# A helical minibinder against a DksA C4-type protein

The surface covered by this binder belongs to a DksA C4-type domain-containing protein from Actinomycetota, and it has two parts. In one, helices present leucine, isoleucine and valine side chains bordered by mostly acidic residues. In the other, nearer the C-terminus, small hydrophobic spots lie among charged and polar groups. None of these binders was made or assayed; all structures and binding effects are predictions.

Target sequence: MEAARARSLLEAERAEIQSLLAELASVGGEDRDAERETGDKADSANPLSAEGVDDAVVESLRDRLTAIERAEKRLQDGIFGLSVRSRTPIPDERLEAMPTAELTVEEASEQP

Starting binder, 65 residues: SEELTRQLLAPDRAFEDRRKELFRRSQEAKARGDGRETRRLIIEFAGMSPPATEEVYRKVRAAAQ

Here is the predicted structure of the unmutated complex.
């Protein structure tokens, strides 16, 4: 896979995830503080759901962002598209769908 | 084999298609000011967690049963 295409795929996914994190961070962090101050009662009709779900959602999105950052580092180091286990090529079709893939399809199905 | 590879790649493509759809819908809901729907779609997007190797394997095995 060409480096420019790999960078484009990673940048697109990063932009999506950062957009969602920014949306949650502007509400989630201040939301917790605002609820303690009781200034946002109307939004806190279901406060436990909002707080617990926001934390889990942010954690999941940050995990995705971390995987993207690792893939970007491999791209920078000139080893993108190689399995981190065997150093064999990962099929371009897999990288098109999942540019953060670190293993070939066969390796992923074996579960190291 | 190419057939096994294609079978394992189908979940990857389905994941990507749904991720893009959920992102697009979240942006549309945000643009129309529907904060509840926007938040609901972000939660659904995050619940799709990108396939870690283990998670993709688990989903493919479950679907193959």
């Amino acid at each position: 896979m060409e480096a420019a295409r790999a960078r484009s795929l990673l940048e697109a996914e990063r932009a999506e995830i950062q957009s969602l994190l920014a949306e949650l961070a502007s509400v989630g962090g201040e939301d917790r503080d605002a609820e303690r101050e009781t200034g946002d009662k109307a939004d806190s009709a279901n406060p436990l759901s909002a707080e617990g779900v926001d934390d889990a959602v942010v954690e999941s999105l940050r995990d995705r962002l971390t995987a993207i950052e690792r893939a970007e580092k491999r791209l920078q180091d000139g080893i993108f598209g190689l399995s981190v286990r065997s150093r064999t090529p990962i099929p371009d079709e897999r990288l098109e769908a999942m540019p953060t893939a670190e293993l070939t399809v066969e390796e992923a199905s074996e579960q190291p | 084999s190419e057939e096994l590879t294609r079978q394992l790649l189908a979940p990857d493509r389905a994941f990507e298609d749904r991720r893009k759809e959920l992102f697009r819908r979240s942006q549309e809901a945000k643009a129309r000011g529907d904060g509840r729907e926007t938040r609901r779609l972000i939660i659904e997007f995050a619940g799709m967690s990108p396939p870690a190797t283990e998670e993709v394997y688990r989903k493919v095995r479950a679907a193959a049963q």

The binder's second helix laid Ile42, Ile43, Phe45 and Ala46 across the first part, around target Leu20, Val57 and Leu61. Its first helix spanned both parts, and its third reached target Met98, Ala108 and Ser109. Each variant was made from, and compared with, the best design so far, called the incumbent. Mutations always refer to the binder.

## 1. Arg39Trp and Met48Phe

The predicted grip of the Arg39Trp, Met48Phe variant loosened. Binder Arg39 had formed a salt bridge with target Asp54, while Met48, in a binder loop, only grazed target Arg64. The variant could not be placed reliably. Losing the charge pair or accommodating either aromatic ring might explain this, and the starting design stayed.

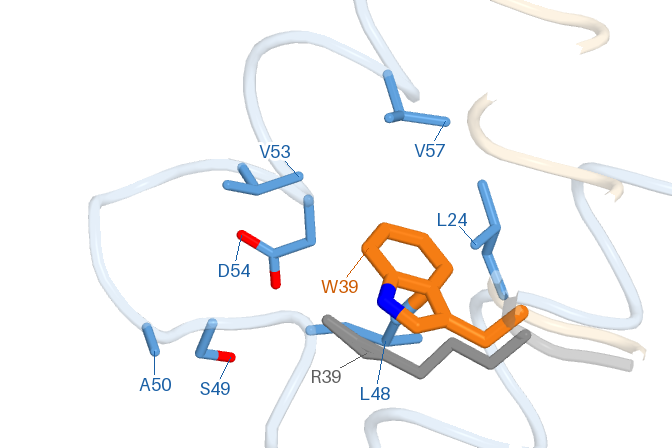
Arg39Trp, with the old side chain gray, the new one orange and target residues blue, including Ala50, Val53 and Asp54. Throughout, dashed lines are the polar contacts of just the one model drawn; a bond that most other predictions lack is treated as absent in the text.

## 2. Ile43Tyr and Ser49Gln

Ile43Tyr with Ser49Gln was computed to be a probable wash. The tyrosine kept isoleucine's packing against target Val53 and Val57 and added a hydrogen bond to target Asp54. Binder position 49 made no lasting contact either way. Elsewhere, binder Leu9 lost target Val105 and binder Pro51 lost target Met98, perhaps offsetting the new bond. Neither mutation was kept.

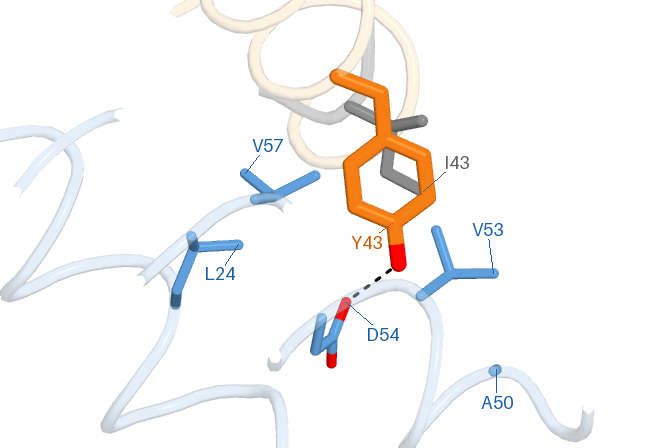
Ile43Tyr beside target Val53, Asp54 and Val57.

## 3. Leu8Glu and Phe45Asp

My guess from the prediction was that Leu8Glu with Phe45Asp weakened binding. Binder Leu8 had rested on target Val105, and binder Phe45 on target Ile17, Leu20, Leu61 and Arg64. With both hydrophobic side chains turned into acids, no dependable binding arrangement emerged. The pair was rejected, though this variant alone could not apportion the blame.

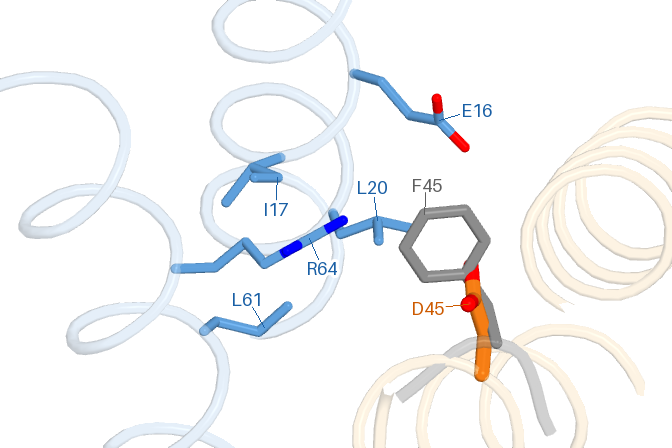
Phe45Asp among target Ile17, Leu20, Leu61 and Arg64.

## 4. Phe45Asp

With Phe45Asp alone, the modelled grip also loosened. The binder again had no trustworthy placement, so this mutation was enough to do harm and was discarded. Aspartate probably left the target's Ile17, Leu20 and Leu61 poorly covered, while bringing a charge that is costly to remove from water into the neighborhood of target Glu16.

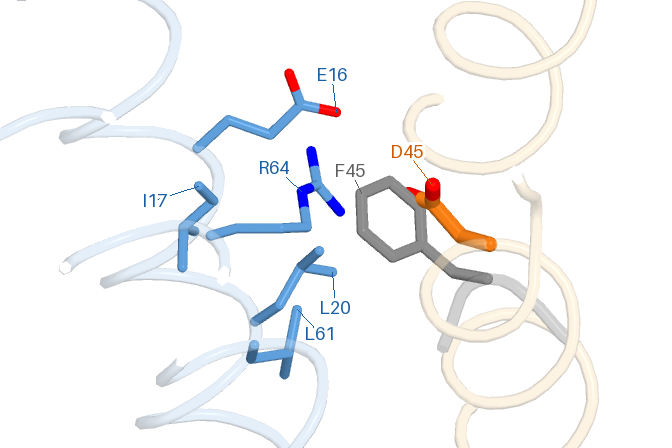
Phe45Asp with target Glu16, Ile17, Leu20 and Leu61.

## 5. Arg39Lys and Tyr57Leu

The prediction for Arg39Lys with Tyr57Leu was a probable wash. Lysine preserved the salt bridge to target Asp54, suggesting that either positive side chain could serve there. In the third helix, leucine gave up tyrosine's contact with target Ser109, and binder Pro51 left target Met98, without evident net cost. The incumbent stood.

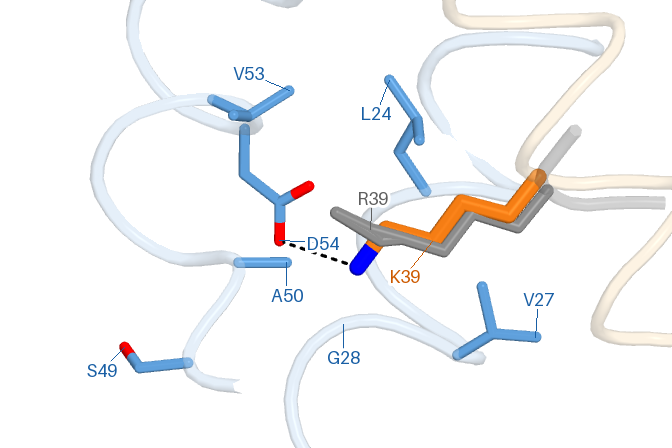
Arg39Lys near target Ala50, Val53 and Asp54.

## 6. Glu16Pro

My reading of the model was that Glu16Pro left binding about unchanged. Proline lay against target Ala97 as glutamate had. Binder Asp12 traded its salt bridge with target Arg94 for packing on target Ala97, amid other gains and losses. Proline usually strains a helix, and although it seemed tolerated here, it was not adopted.

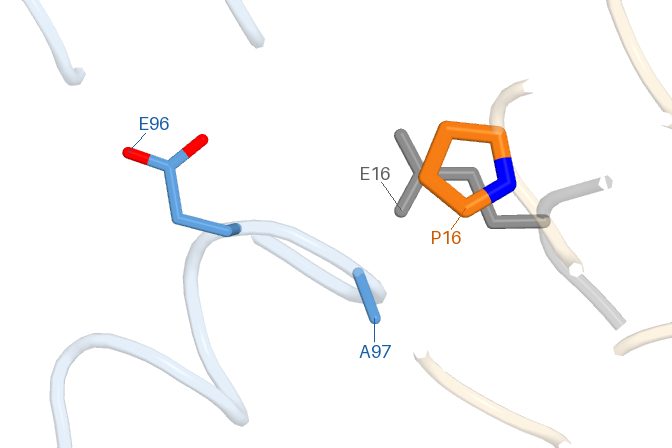
Glu16Pro beside target Glu96 and Ala97.

## 7. Ile42Leu and Pro51Ala

The computed grip of the Ile42Leu, Pro51Ala variant slackened. Binder Ile42 had nestled against target Leu20, Glu23 and Leu24, and binder Pro51 against target Met98; the new contacts were too uncertain to read. Leucine branches differently from isoleucine, and alanine frees a backbone that proline restrains, so either might have spoiled the fit. Both were dropped.

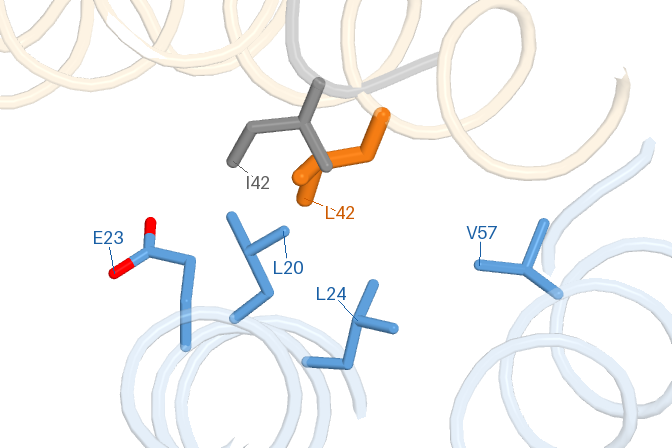
Ile42Leu with target Leu20, Glu23 and Leu24.

## 8. Thr5Lys and Thr53Gln

Thr5Lys with Thr53Gln was modelled as a probable improvement. Lysine packed against target Glu106, replacing threonine's hydrogen bond, while binder position 53 left target Ala108 and merely brushed target Met98. Binder Phe15 gained packing on target Met98, and binder Met48 a backbone hydrogen bond to target Arg64. A positive charge near an acid may have helped, as may these indirect gains, but neither mutation was tried alone. Both entered the incumbent.

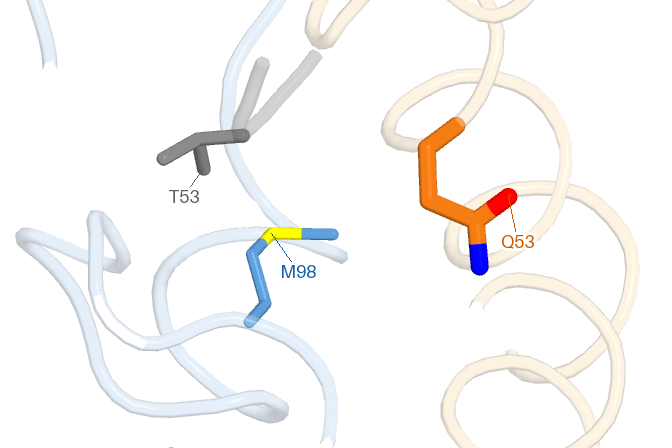
Thr53Gln near target Met98, with the old binder laid onto the new pose.

## 9. Glu16Asn and Ile43Val

My guess from the calculation was that Glu16Asn with Ile43Val made little difference to binding. Asparagine still touched target Ala97, and the smaller valine still reached target Val53 and Val57. Binder Arg13 gained a salt bridge with target Glu93. With the packing preserved, both positions looked accommodating, but neither mutation was carried forward.

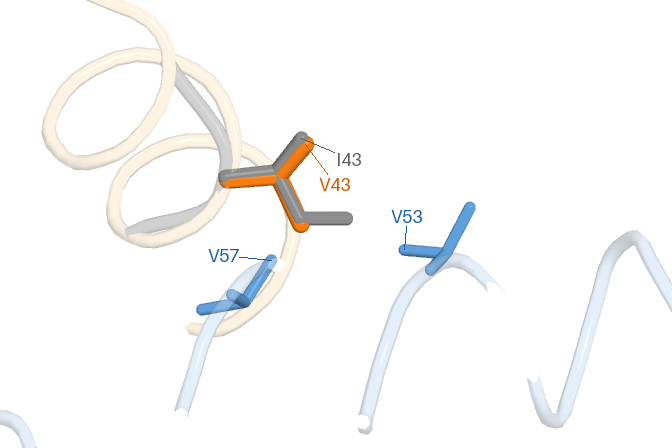
Ile43Val beside target Val53 and Val57.

## 10. Glu16Arg and Glu21Asp

The predicted grip of the Glu16Arg, Glu21Asp variant tightened. Arginine retained the contact with target Ala97, although it approached the like charge of target Arg5. Binder position 21 had no steady contact before or after. Replacing an acid with a base near target Glu96 was a plausible benefit, but the effects were not separated. This variant became the incumbent.

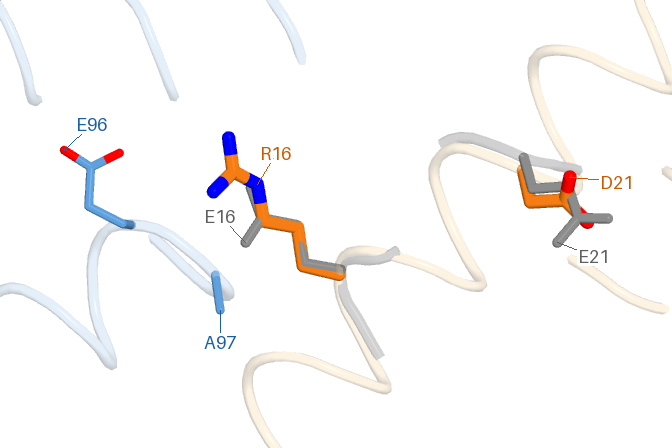
Glu16Arg and Glu21Asp, shown with target Glu96 and Ala97.

## 11. Ala46His

Ala46His was a probable impairment in the model. Alanine had fitted against target Val57 and Leu61, with a backbone hydrogen bond to target Ser60. Histidine also bonded to that serine but lost the leucine, and binder Ile43 came away from target Val57. The ring was probably too bulky for such close packing, so alanine stayed.

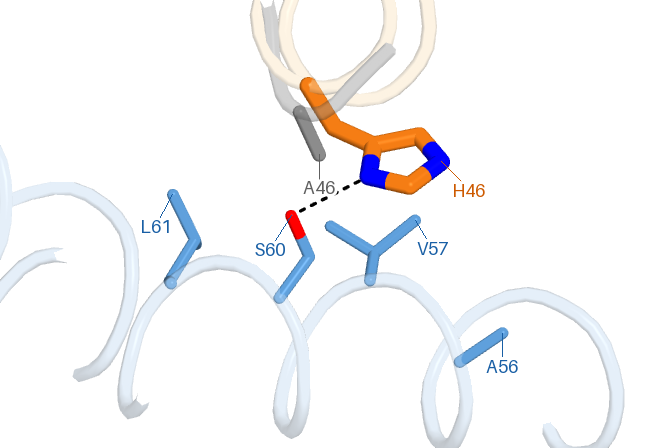
Ala46His among target Val57, Ser60 and Leu61.

## 12. Phe45Ala and Ala46Tyr

I took the prediction to mean that Phe45Ala with Ala46Tyr weakened binding greatly. The original pair had covered target Ile17, Leu20, Val57 and Leu61, whereas the variant found no convincing position. Reversing large and small presumably left a hollow at one site and crowded the next. The incumbent was retained.

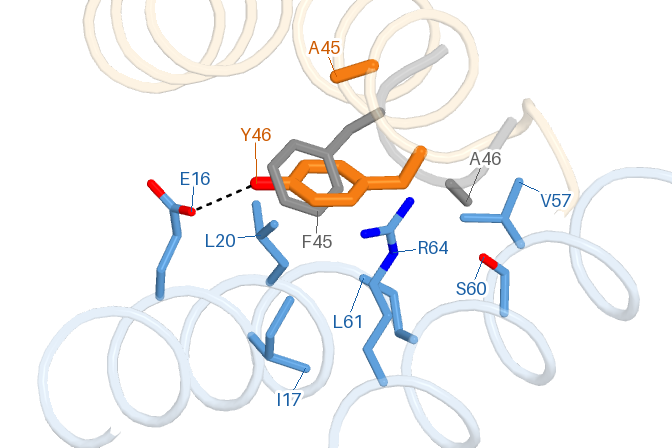
Phe45Ala and Ala46Tyr with target Ile17, Leu20, Val57, Ser60 and Leu61.

## 13. Asp12Glu

The modelled grip of the Asp12Glu variant loosened. Glutamate kept the salt bridge to target Arg94 but packed on target Met98 instead of that arginine. Binder Phe15 lost target Met98 and binder Arg58 lost target Ser109, although binder Arg16 gained a hydrogen bond to the backbone of target Glu96. The extra methylene may have disturbed neighboring packing despite the conserved charge. Aspartate stayed.

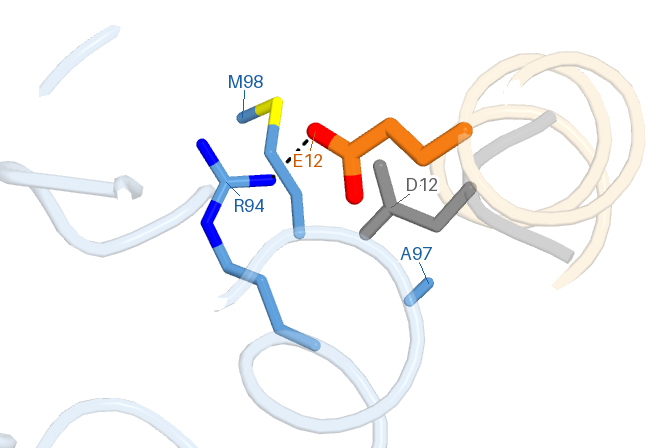
Asp12Glu beside target Arg94, Ala97 and Met98.

## 14. Arg61His

Arg61His came out of the calculation as a probable wash. Arginine had offered a hydrogen bond to target Ser109 and a salt bridge to target Glu110; histidine held neither. Binder Tyr57 and Arg58 also lost contacts. These losses did not explain the level outcome, though exposed polar pairs often contribute little because water competes for them. Arginine was retained.

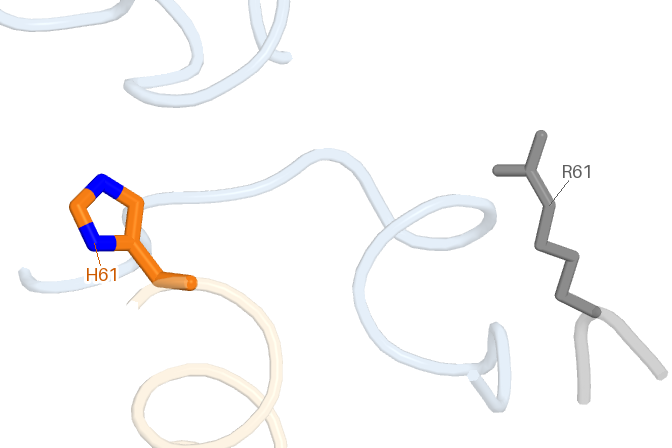
Arg61His, with the old binder laid onto the new pose and no target residue near enough to draw.

## 15. Lys30Arg and Glu54Pro

My guess from the model was that Lys30Arg with Glu54Pro left binding much the same. Arginine gave up lysine's salt bridge to target Glu23 but packed on target Glu23 and Val27 and hydrogen-bonded to target Ser26. Proline shed faint contacts with target Ala108 and Gln111. The binder shifted, its Pro51 gaining target Met98 while its Tyr57 lost target Arg94 and Ala108. The exchanges apparently balanced, and neither mutation was kept.

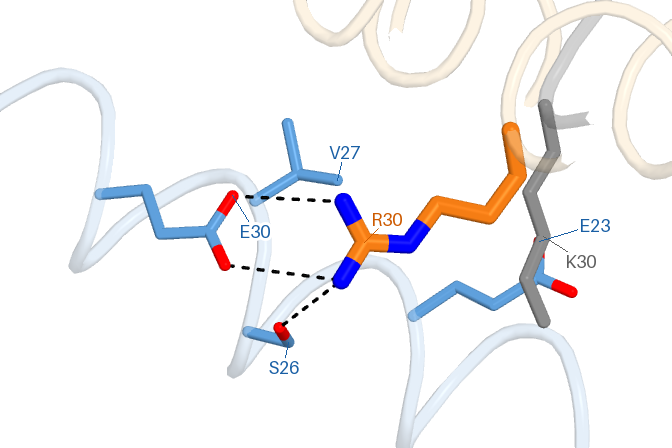
Lys30Arg near target Glu23, Ser26 and Val27.

## 16. Pro11Val

The predicted grip of the Pro11Val variant tightened greatly. Neither residue made steady contact with the target, so the effect was presumably indirect: valine restores a backbone hydrogen-bond donor and may have regularized the first helix. Binder Leu9 gained target Val105, binder Arg16 bonded to the backbone of target Glu96, and binder Pro50 met target Arg64. Some contacts disappeared, including the salt bridge from binder Arg19 to target Glu16. Valine joined the incumbent.

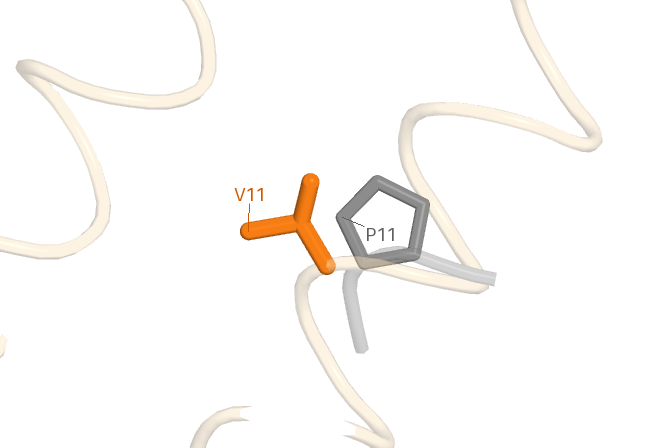
Pro11Val, with no target residue close enough to be drawn.

## 17. Asp12Tyr and Ile42Met

Asp12Tyr with Ile42Met was computed to be a probable impairment, and a large one. Tyrosine lay against target Arg94, Ala97 and Val105 but could not form the salt bridge. Methionine kept isoleucine's partners, while binder Leu8, Leu9 and Ala46 each lost packing. The missing charge pair was a natural suspect, though methionine's shape could also have mattered. Both were rejected.

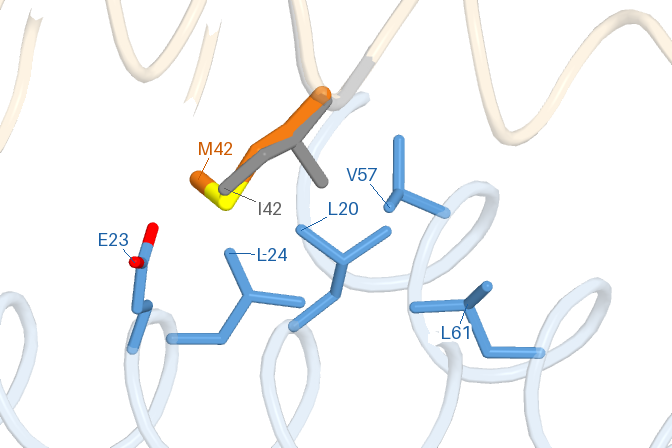
Ile42Met among target Leu20, Glu23 and Leu24.

## 18. Arg16Lys and Phe45Tyr

My reading of the prediction was that Arg16Lys with Phe45Tyr left binding about unchanged. Lysine reproduced arginine's contacts with target Glu96 and Ala97. Tyrosine kept a ring against target Leu20 and Leu61, exchanging contact with target Ile17 for a hydrogen bond to target Glu16. Each apparently preserved the useful chemistry, and the incumbent stood.

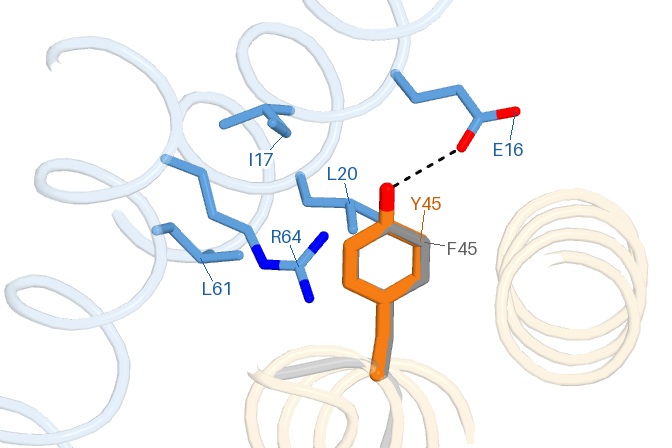
Phe45Tyr with target Glu16, Ile17, Leu20 and Leu61.

## 19. Asp12Trp and Phe45Met

The computed grip of the Asp12Trp, Phe45Met variant loosened sharply. The mutations removed both the acid paired with target Arg94 and the ring covering target Ile17, Leu20 and Leu61, and the complex could not be modelled with confidence. Methionine may be a poor substitute for a flat ring, but tryptophan could equally have been responsible. Neither was kept.

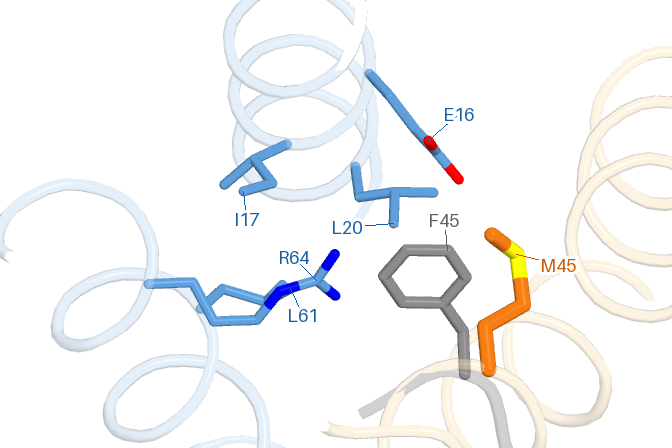
Phe45Met beside target Ile17, Leu20 and Leu61.

## The final design and what the target wants

The best design was variant 16, which carried Thr5Lys, Pro11Val, Glu16Arg, Glu21Asp and Thr53Gln and was predicted to bind far better than the start.

Final sequence: SEELKRQLLAVDRAFRDRRKDLFRRSQEAKARGDGRETRRLIIEFAGMSPPAQEEVYRKVRAAAQ

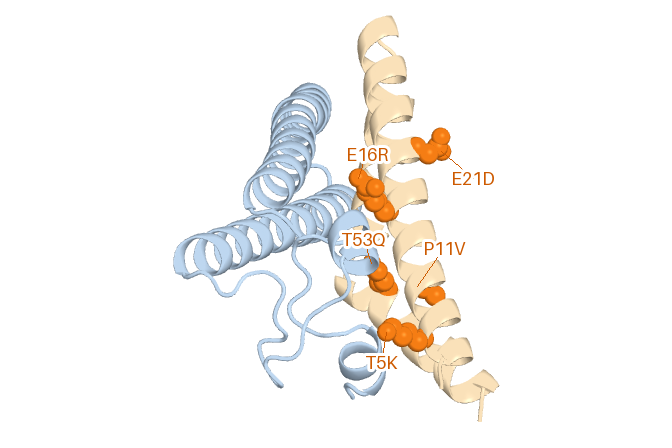
The whole final complex, with the target pale blue, the binder pale orange and side chains that differ from the start as orange spheres.

On the target's hydrophobic patch, the predictions favored a closely fitted second helix: an aromatic ring at binder position 45, a small alanine at 46 and isoleucine at 42, although replacements at 42 were only tried alongside other mutations. Binder position 43 accepted valine or tyrosine, and either arginine or lysine at 39 paired with target Asp54.

On the C-terminal patch, they favored a short acid at binder position 12 facing target Arg94, with binder Leu8 and Leu9 against target Val105. Positive side chains at binder positions 5 and 16 each belonged to an improving pair. The clearest single gain came from valine in place of proline at binder position 11, which made no steady target contact itself. Contacts from binder Tyr57 and Arg61 appeared more dispensable.

The predictions argued against an acid at binder position 45, bulk at 46 and anything larger than aspartate at 12, even with the same charge.